Mutating a nanobody against a DUF4402 protein

The target is a DUF4402 domain-containing protein from Alphaproteobacteria, possibly just one domain of it: MNKMFAGAIVLASFAAATSANAQSADAGAGAKIIAPLEISNVTDLYFGTIAPSTSVADNVVVLADGSRKCGPALTCLTADHTAAAFAVTGEADAFYTISLPKEIKIVNENGIEMRVADFNGSKASGQLLSGEDSFTVGGTLDVGVRQEAGKYAGSFTVAVEYQ

The starting nanobody (VHH) is: QVQLQESGGGLVQAGGSLRLSCAASGSISRGNVMGWYRQAPGKEREFVAGILPGGLTLYADSVKGRFTISRDNDTVYLQMNSLKPEDTAVYYCAAAVRLNRYSPEDIAYWGQGTQVTVSS

The predicted pose of the binder on its target:
Amino acid sequence: MNKMFAGAIVLASFAAATSANAQSADAGAGAKIIAPLEISNVTDLYFGTIAPSTSVADNVVVLADGSRKCGPALTCLTADHTAAAFAVTGEADAFYTISLPKEIKIVNENGIEMRVADFNGSKASGQLLSGEDSFTVGGTLDVGVRQEAGKYAGSFTVAVEYQ
Amino acid sequence: QVQLQESGGGLVQAGGSLRLSCAASGSISRGNVMGWYRQAPGKEREFVAGILPGGLTLYADSVKGRFTISRDNDTVYLQMNSLKPEDTAVYYCAAAVRLNRYSPEDIAYWGQGTQVTVSS
């Protein structure tokens, strides 16, 4: 009776077979996306119709509440002045800040300039109640001695940013 | 389809009050300035009041202190108190992105109008 259990075991040490000792772990990943912050201009900053002084420079102030203060040397002829107004949309209940420029220039059809400065907002920051907010911006127009006539126009940038 | 629908116009004696309503679809009202313009016979259509997204209100000088604009969801109201014969006009609900010096040319959507008549 043959009792040979000994087959030659070729122990090819396949180290490649023991290479199945790789280690791994799982990690999570995530993100939160919120509504984009958007701003639109509803009405422009407008100082109205102004007659300059023949001898003294002066200014016109439009406040954020829409009221106008005319320097005593000037004649403000109409009541169609407006503060600028802006609408903001974004993530509900989020807070944001408002950035205003230091100054700009407005220009008539002949390239003559006037300075607009001292921009002031109805608020420096806001909250998007139900994803919406709005604010106003006033400013100061510098009117020179015998300022050249014409329709003056320009633009200013208002920026908003999530807090 | 009617996109803006006014109601609440009528005849009232001087010193009286009316409340106008404007029903809008959410796609028109949301994100827009909503407002009221009026047109008297032989006159150009003029701005009366506006309400911005976020609730800021704007008024023509002729109605300040007498009229109040408000908004509840997609419905805009104009409470008109201390009415004068000079307030007699067709009142139009309006929607726009901008009010460039309140020009009616910037209005994207108009209602059909509601007549307000103030008798002396």

The site spans target strands around V42, A87 and S134, plus nearby loops that include D44 and T82. The binder's CDR2 starts out lying along target S134 to T136, and its CDR3 along N41 to D44. Numbering is sequential along each chain, with no antibody scheme. All structures and binding effects here come from computation, and none is measured. Each mutant is compared with the template, meaning the best design so far.

1. Binder mutations L56V and R101P come together. L56, in CDR2, rests on target S134, F135 and T136, and R101, in CDR3, leans on target Y46. Predicted affinity increases, and this mutant becomes the template. V56 keeps leucine's contacts, including a backbone hydrogen bond to S134, and the backbones of binder G54 and G55 now bond to S134 too. P101 takes over packing on target T82 from binder Y102. Valine suits an extended backbone and proline stiffens a loop, so either could be helping.

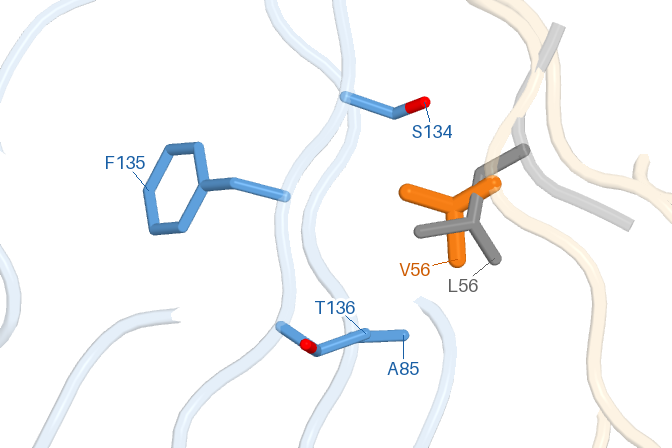
L56V beside target A85, S134, F135 and T136, with the old side chain in gray, the new one in orange and target residues in blue. Throughout, dashed lines are the polar contacts of just the one model drawn; the description keeps to bonds found in a majority of the models.

2. V33R replaces a small CDR1 side chain that packs on target V42. By the model, the mutant is much less likely to bind, and no reliable pose emerges. A long, charged arginine probably cannot fit where valine meets valine.

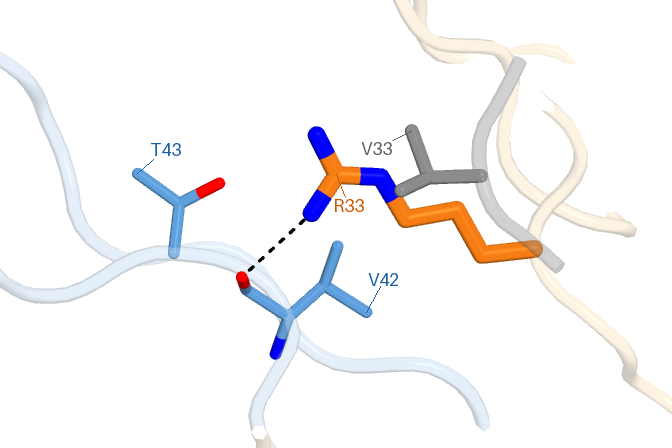
V33R with target V42 and T43.

3. This mutant combines binder G54Q, R98H and N100Q. G54 bonds to target S134 through its backbone. In CDR3, R98 hydrogen-bonds to target N41, packs on V42 and forms a salt bridge with D44, while N100 lies against D44 and bonds to its backbone. Predicted affinity decreases sharply, with no dependable pose. Histidine is shorter than arginine and mostly neutral, so the salt bridge is a likely casualty, though the other mutations may contribute.

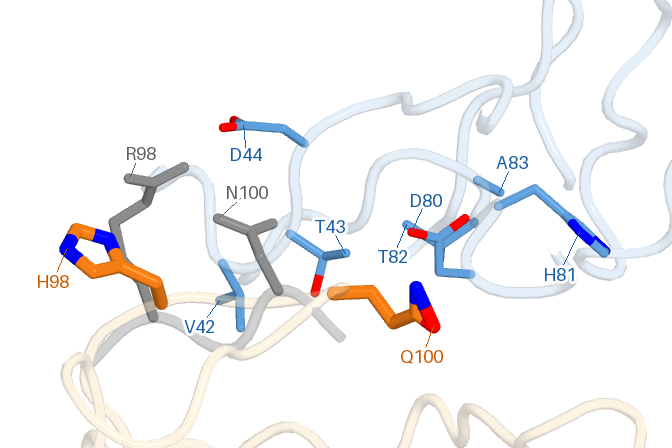
N100Q and R98H, overlaid on the template's pose, near target V42 to D44 and D80 to A83.

4. The binder takes V56N, R98Q and Y102H. V56 covers target S134 to T136, R98 pairs with D44, and Y102 in this template hydrogen-bonds to D44 and touches Y46 and D80. The model makes binding far less likely and cannot settle on a placement. Losing a nonpolar surface at 56 or the charge at 98 could each explain this.

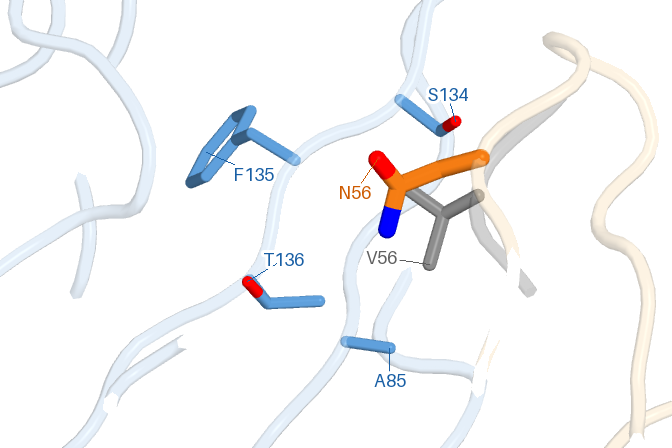
V56N with target A85, S134, F135 and T136.

5. Here the binder mutations are P53L, N100D and Y102F. The backbone of P53, in CDR2, bonds to target S134, and both N100 and Y102 bond to target D44. There is a large drop in predicted affinity, and the pose is unresolved. Aspartate would put a negative charge beside D44, a plausible cause, but it is not tested alone.

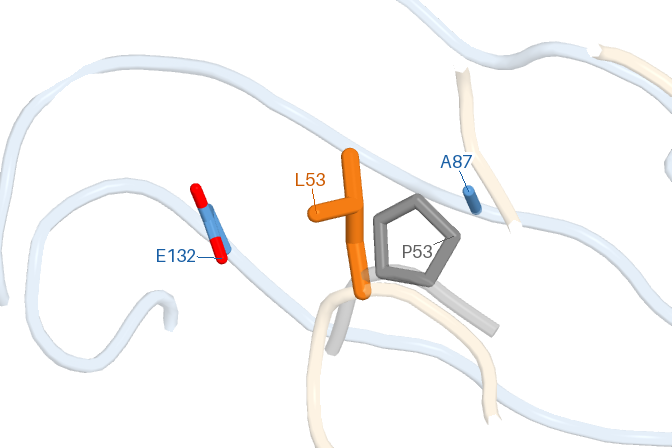
P53L with target A87 and E132.

6. S29F, P53V and V56L alter CDR1 and CDR2. Binder S29 has no lasting target contact, while P53 and V56 both bond to target S134. Predicted affinity falls steeply. F29 makes no lasting contact either. V53 touches target E132 but loses the S134 bond, and L56 keeps its bond but packs only on T136. Binder G54 gains a bond to E132, while G55 lets go of S134, L58 of T43, and N100 of the D44 backbone. This suggests that CDR2 has shifted along its strand.

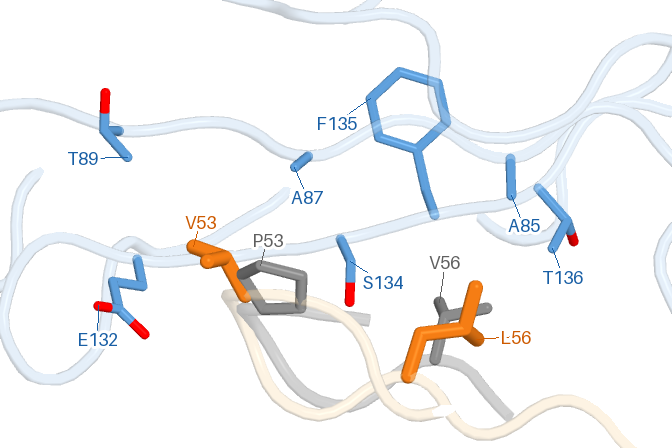
V56L and P53V among target A85, A87, T89, E132 and S134 to T136.

7. L58I, R98K and L99G all involve the target stretch from N41 to D44. Binder L58 packs on T43, R98 spans N41, V42 and D44, and the L99 backbone bonds to T43 and to the V42 backbone. The mutant is far less likely to bind, by the model, which finds no convincing pose. Lysine keeps the charge but lacks arginine's broad hydrogen-bonding head, and glycine may loosen the backbone pairing. The effects cannot be separated.

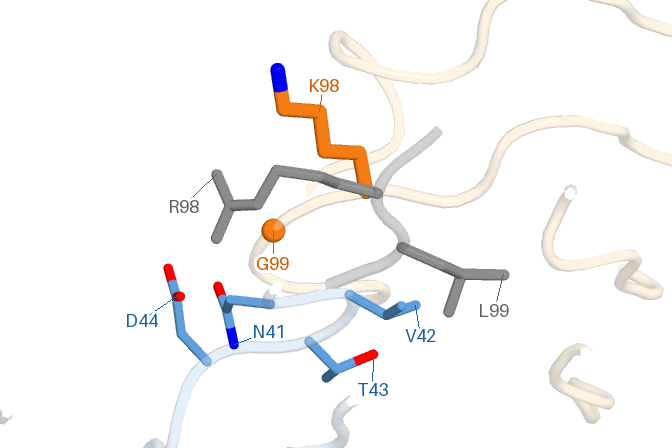
R98K and L99G with target N41, V42, T43 and D44.

8. P53Y acts alone on the binder proline whose backbone bonds to target S134. Predicted affinity decreases greatly. Y53 lies against target E132 without that bond, and binder L58 and N100 lose their packing on T43 and D44. The large ring may be nudging the whole binder out of position.

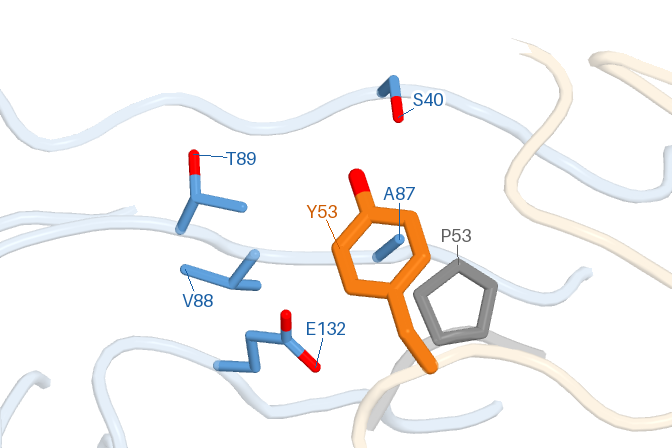
P53Y with target S40, A87, V88, T89 and E132.

9. G54Q, V56S and N100K change two binder residues bonded to target S134 and one bonded to D44. Modelled binding becomes much less likely, with no trustworthy pose. Glutamine may crowd the CDR2 turn, and serine offers less packing surface than valine. Any attraction between lysine and D44 is not enough to rescue this combination.

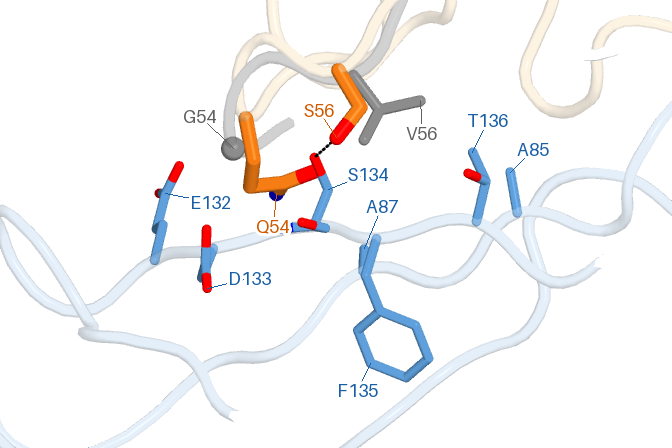
V56S and G54Q with target A85, A87 and E132 to T136.

10. P53H puts a polar ring in place of the binder proline bonded to target S134. The result is a large decrease in predicted affinity. H53 touches target E132 and lacks the S134 bond. Binder R30 gains a salt bridge with E132, which apparently does not make up for a poorer fit at 53.

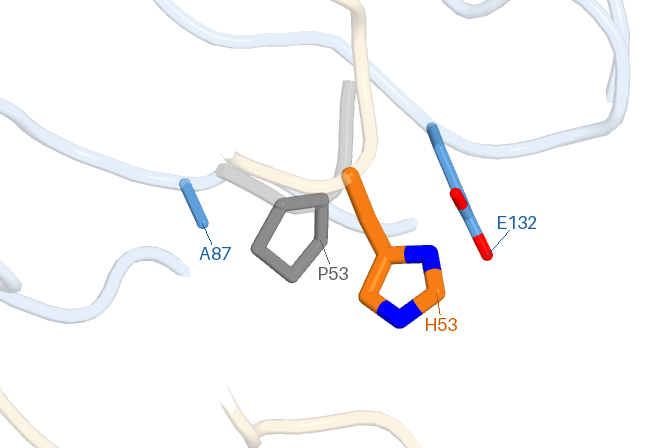
P53H with target A87 and E132.

11. Y102G removes the CDR3 side chain that hydrogen-bonds to target D44 and packs on Y46 and D80. The model finds this mutant more likely to bind, and it becomes the template. G102 has no persistent contact with the target, so the contacts do not explain the gain. Glycine may let the loop bend more comfortably after P101.

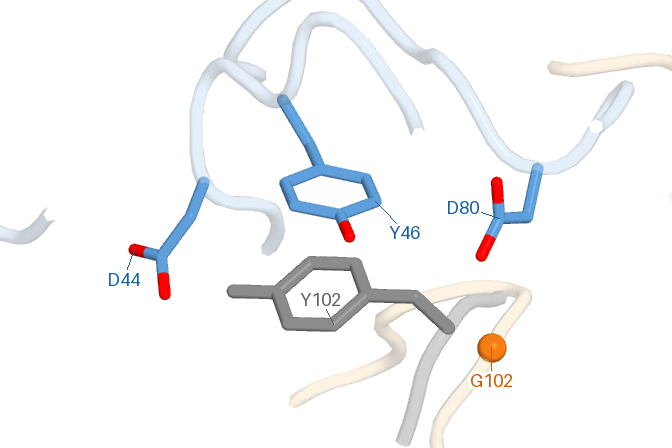
Y102G with target D44, Y46 and D80.

12. G31F, P53I and I107V each change a different CDR. Binder G31 and I107 have no lasting target contact, and in this template P53 only grazes target A87 and E132 to S134. Predicted affinity increases, and all three mutations pass into the template. I53 packs on A87 and E132 and bonds to S134 through its backbone, and binder N32 now rests on V42 and A87. F31 and V107 make no steady contact. Isoleucine filling the space over A87 is an appealing explanation, but the other two could act through loop shape.

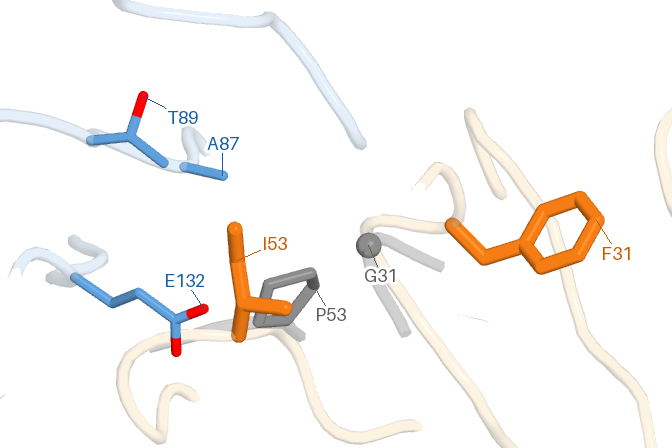
P53I and G31F with target A87, T89 and E132.

13. N100R replaces the binder asparagine that now bonds to both the backbone and the side chain of target D44. Predicted affinity decreases. Despite its opposite charge, R100 forms no lasting contact with D44 or any other target residue. Binder R98 also loses its bond to the N41 backbone, and framework D61 its bond to target H81. Asparagine's short reach and hydrogen-bond geometry seem to matter more here than charge.

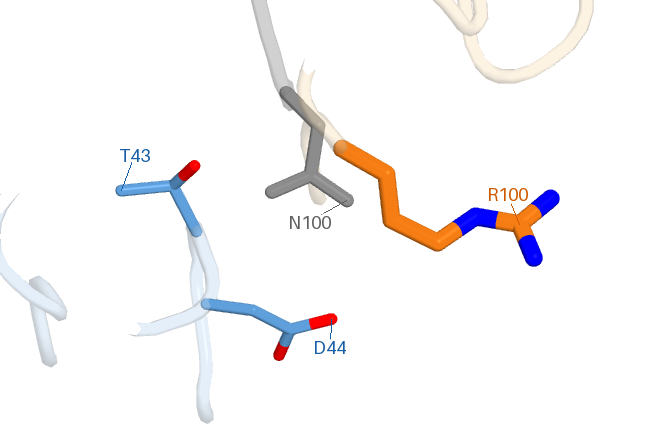
N100R with target T43 and D44.

14. L52N is paired with N100F. Binder L52, in CDR2, nestles among target V42, A85, F86 and S134, while N100 bonds to D44. By the model, binding is much less likely, and no pose is well supported. A polar group enters a mostly nonpolar patch, and a ring unable to make those hydrogen bonds replaces asparagine. Either could be responsible.

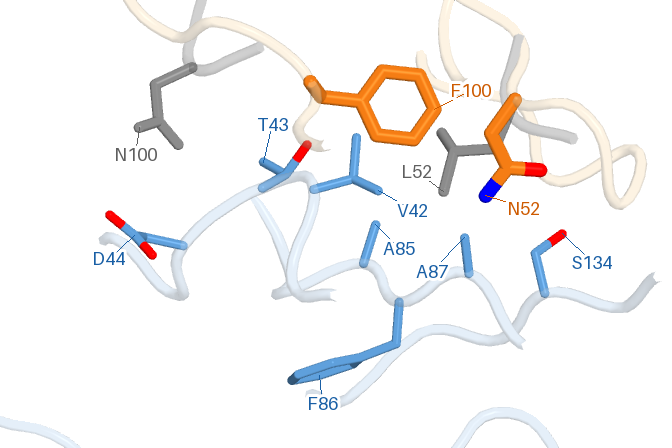
L52N and N100F, overlaid on the template's pose, with target V42 to D44, A85 to A87 and S134.

15. I53Y changes the binder isoleucine that packs on target A87 and E132 and bonds to S134. This mutant is less likely to bind, by the model. Y53 keeps the E132 contact and the backbone bond but loses A87. Since nothing else is mutated, isoleucine is preferred over tyrosine here, probably because it fits against that small alanine.

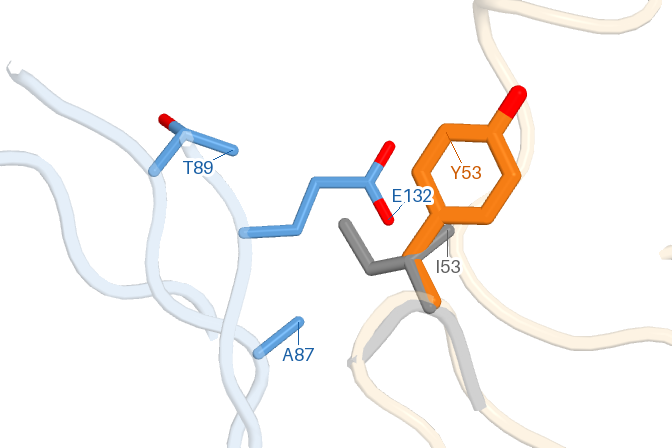
I53Y with target A87, T89 and E132.

16. The binder receives L52D, I53L and R98D. L52 and I53 together cover target V42 and A85 to A87, and R98 holds N41, V42 and D44. Predicted affinity drops heavily, and the model cannot place the binder with confidence. One aspartate would be buried in a nonpolar patch and the other would face D44, so this says little about leucine at 53.

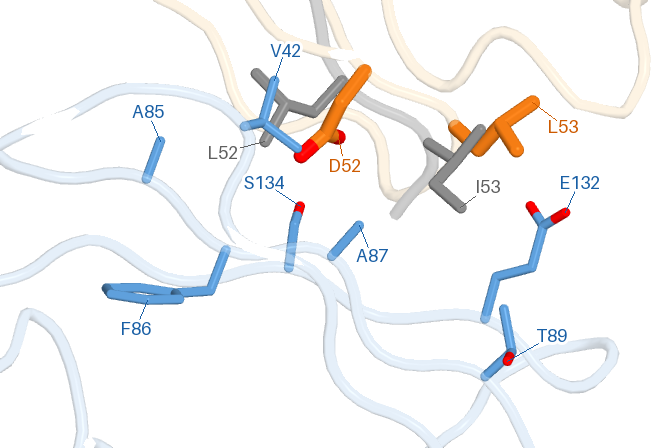
I53L and L52D, overlaid on the template's pose, with target V42, A85 to A87, T89, E132 and S134.

17. G54D adds an acidic side chain to the binder glycine whose backbone bonds to target S134. Predicted affinity decreases sharply. D54 makes its own bonds to S134 but sits close to the like charge of target D133. Binder I53 loses its packing on A87, and both I53 and G55 lose their S134 bonds. Repulsion and crowding probably distort the turn.

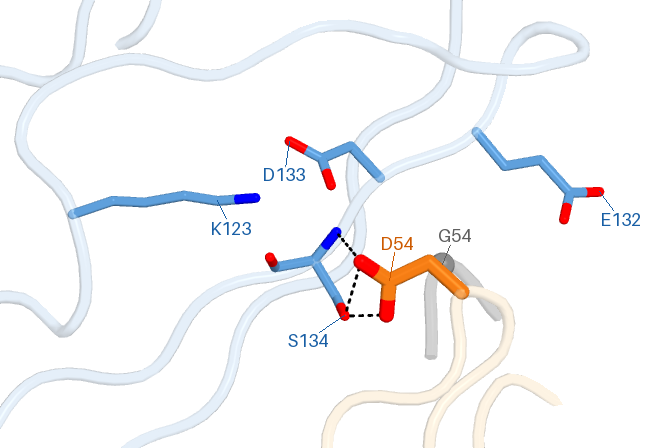
G54D with target K123, E132, D133 and S134.

The best design is mutant 12, which carries G31F, P53I, L56V, R101P, Y102G and I107V. It has a confidently modelled interface and is predicted to bind far better than the start: QVQLQESGGGLVQAGGSLRLSCAASGSISRFNVMGWYRQAPGKEREFVAGILIGGVTLYADSVKGRFTISRDNDTVYLQMNSLKPEDTAVYYCAAAVRLNPGSPEDVAYWGQGTQVTVSS

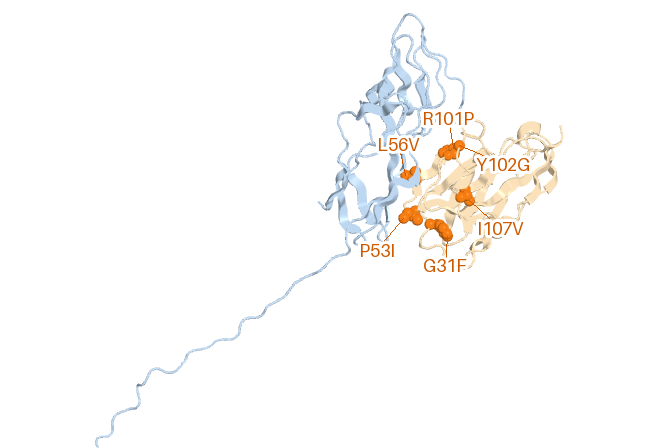
The final complex, with the target in pale blue, the binder in pale orange and side chains that differ from the start as orange spheres.

The predictions favor a binder that covers the nonpolar patch at target V42 and A85 to A87 with aliphatic side chains: V33, L52 and I53. Shape seems to matter at binder 53, where tyrosine and histidine lower predicted affinity on their own, and valine and leucine appear only in unsuccessful combinations. The CDR2 backbone from 53 to 56 should stay close enough to bond to target S134, which favors glycine at 54. V56 packs on F135 and T136, and L58 on T43.

Along target N41 to D44, the predictions favor R98 for its salt bridge and hydrogen bonds, the L99 backbone for pairing with V42, and a short, neutral asparagine at 100. The case for L52, R98 and L99 rests on contacts and combined mutations only. P101 sits on target T82, and glycine at 102 does better than tyrosine despite making no steady contact. The things to avoid, by the model, are a long charged side chain at 33 or 100, aromatic rings at 53, and an acid facing target D133 or, probably, D44.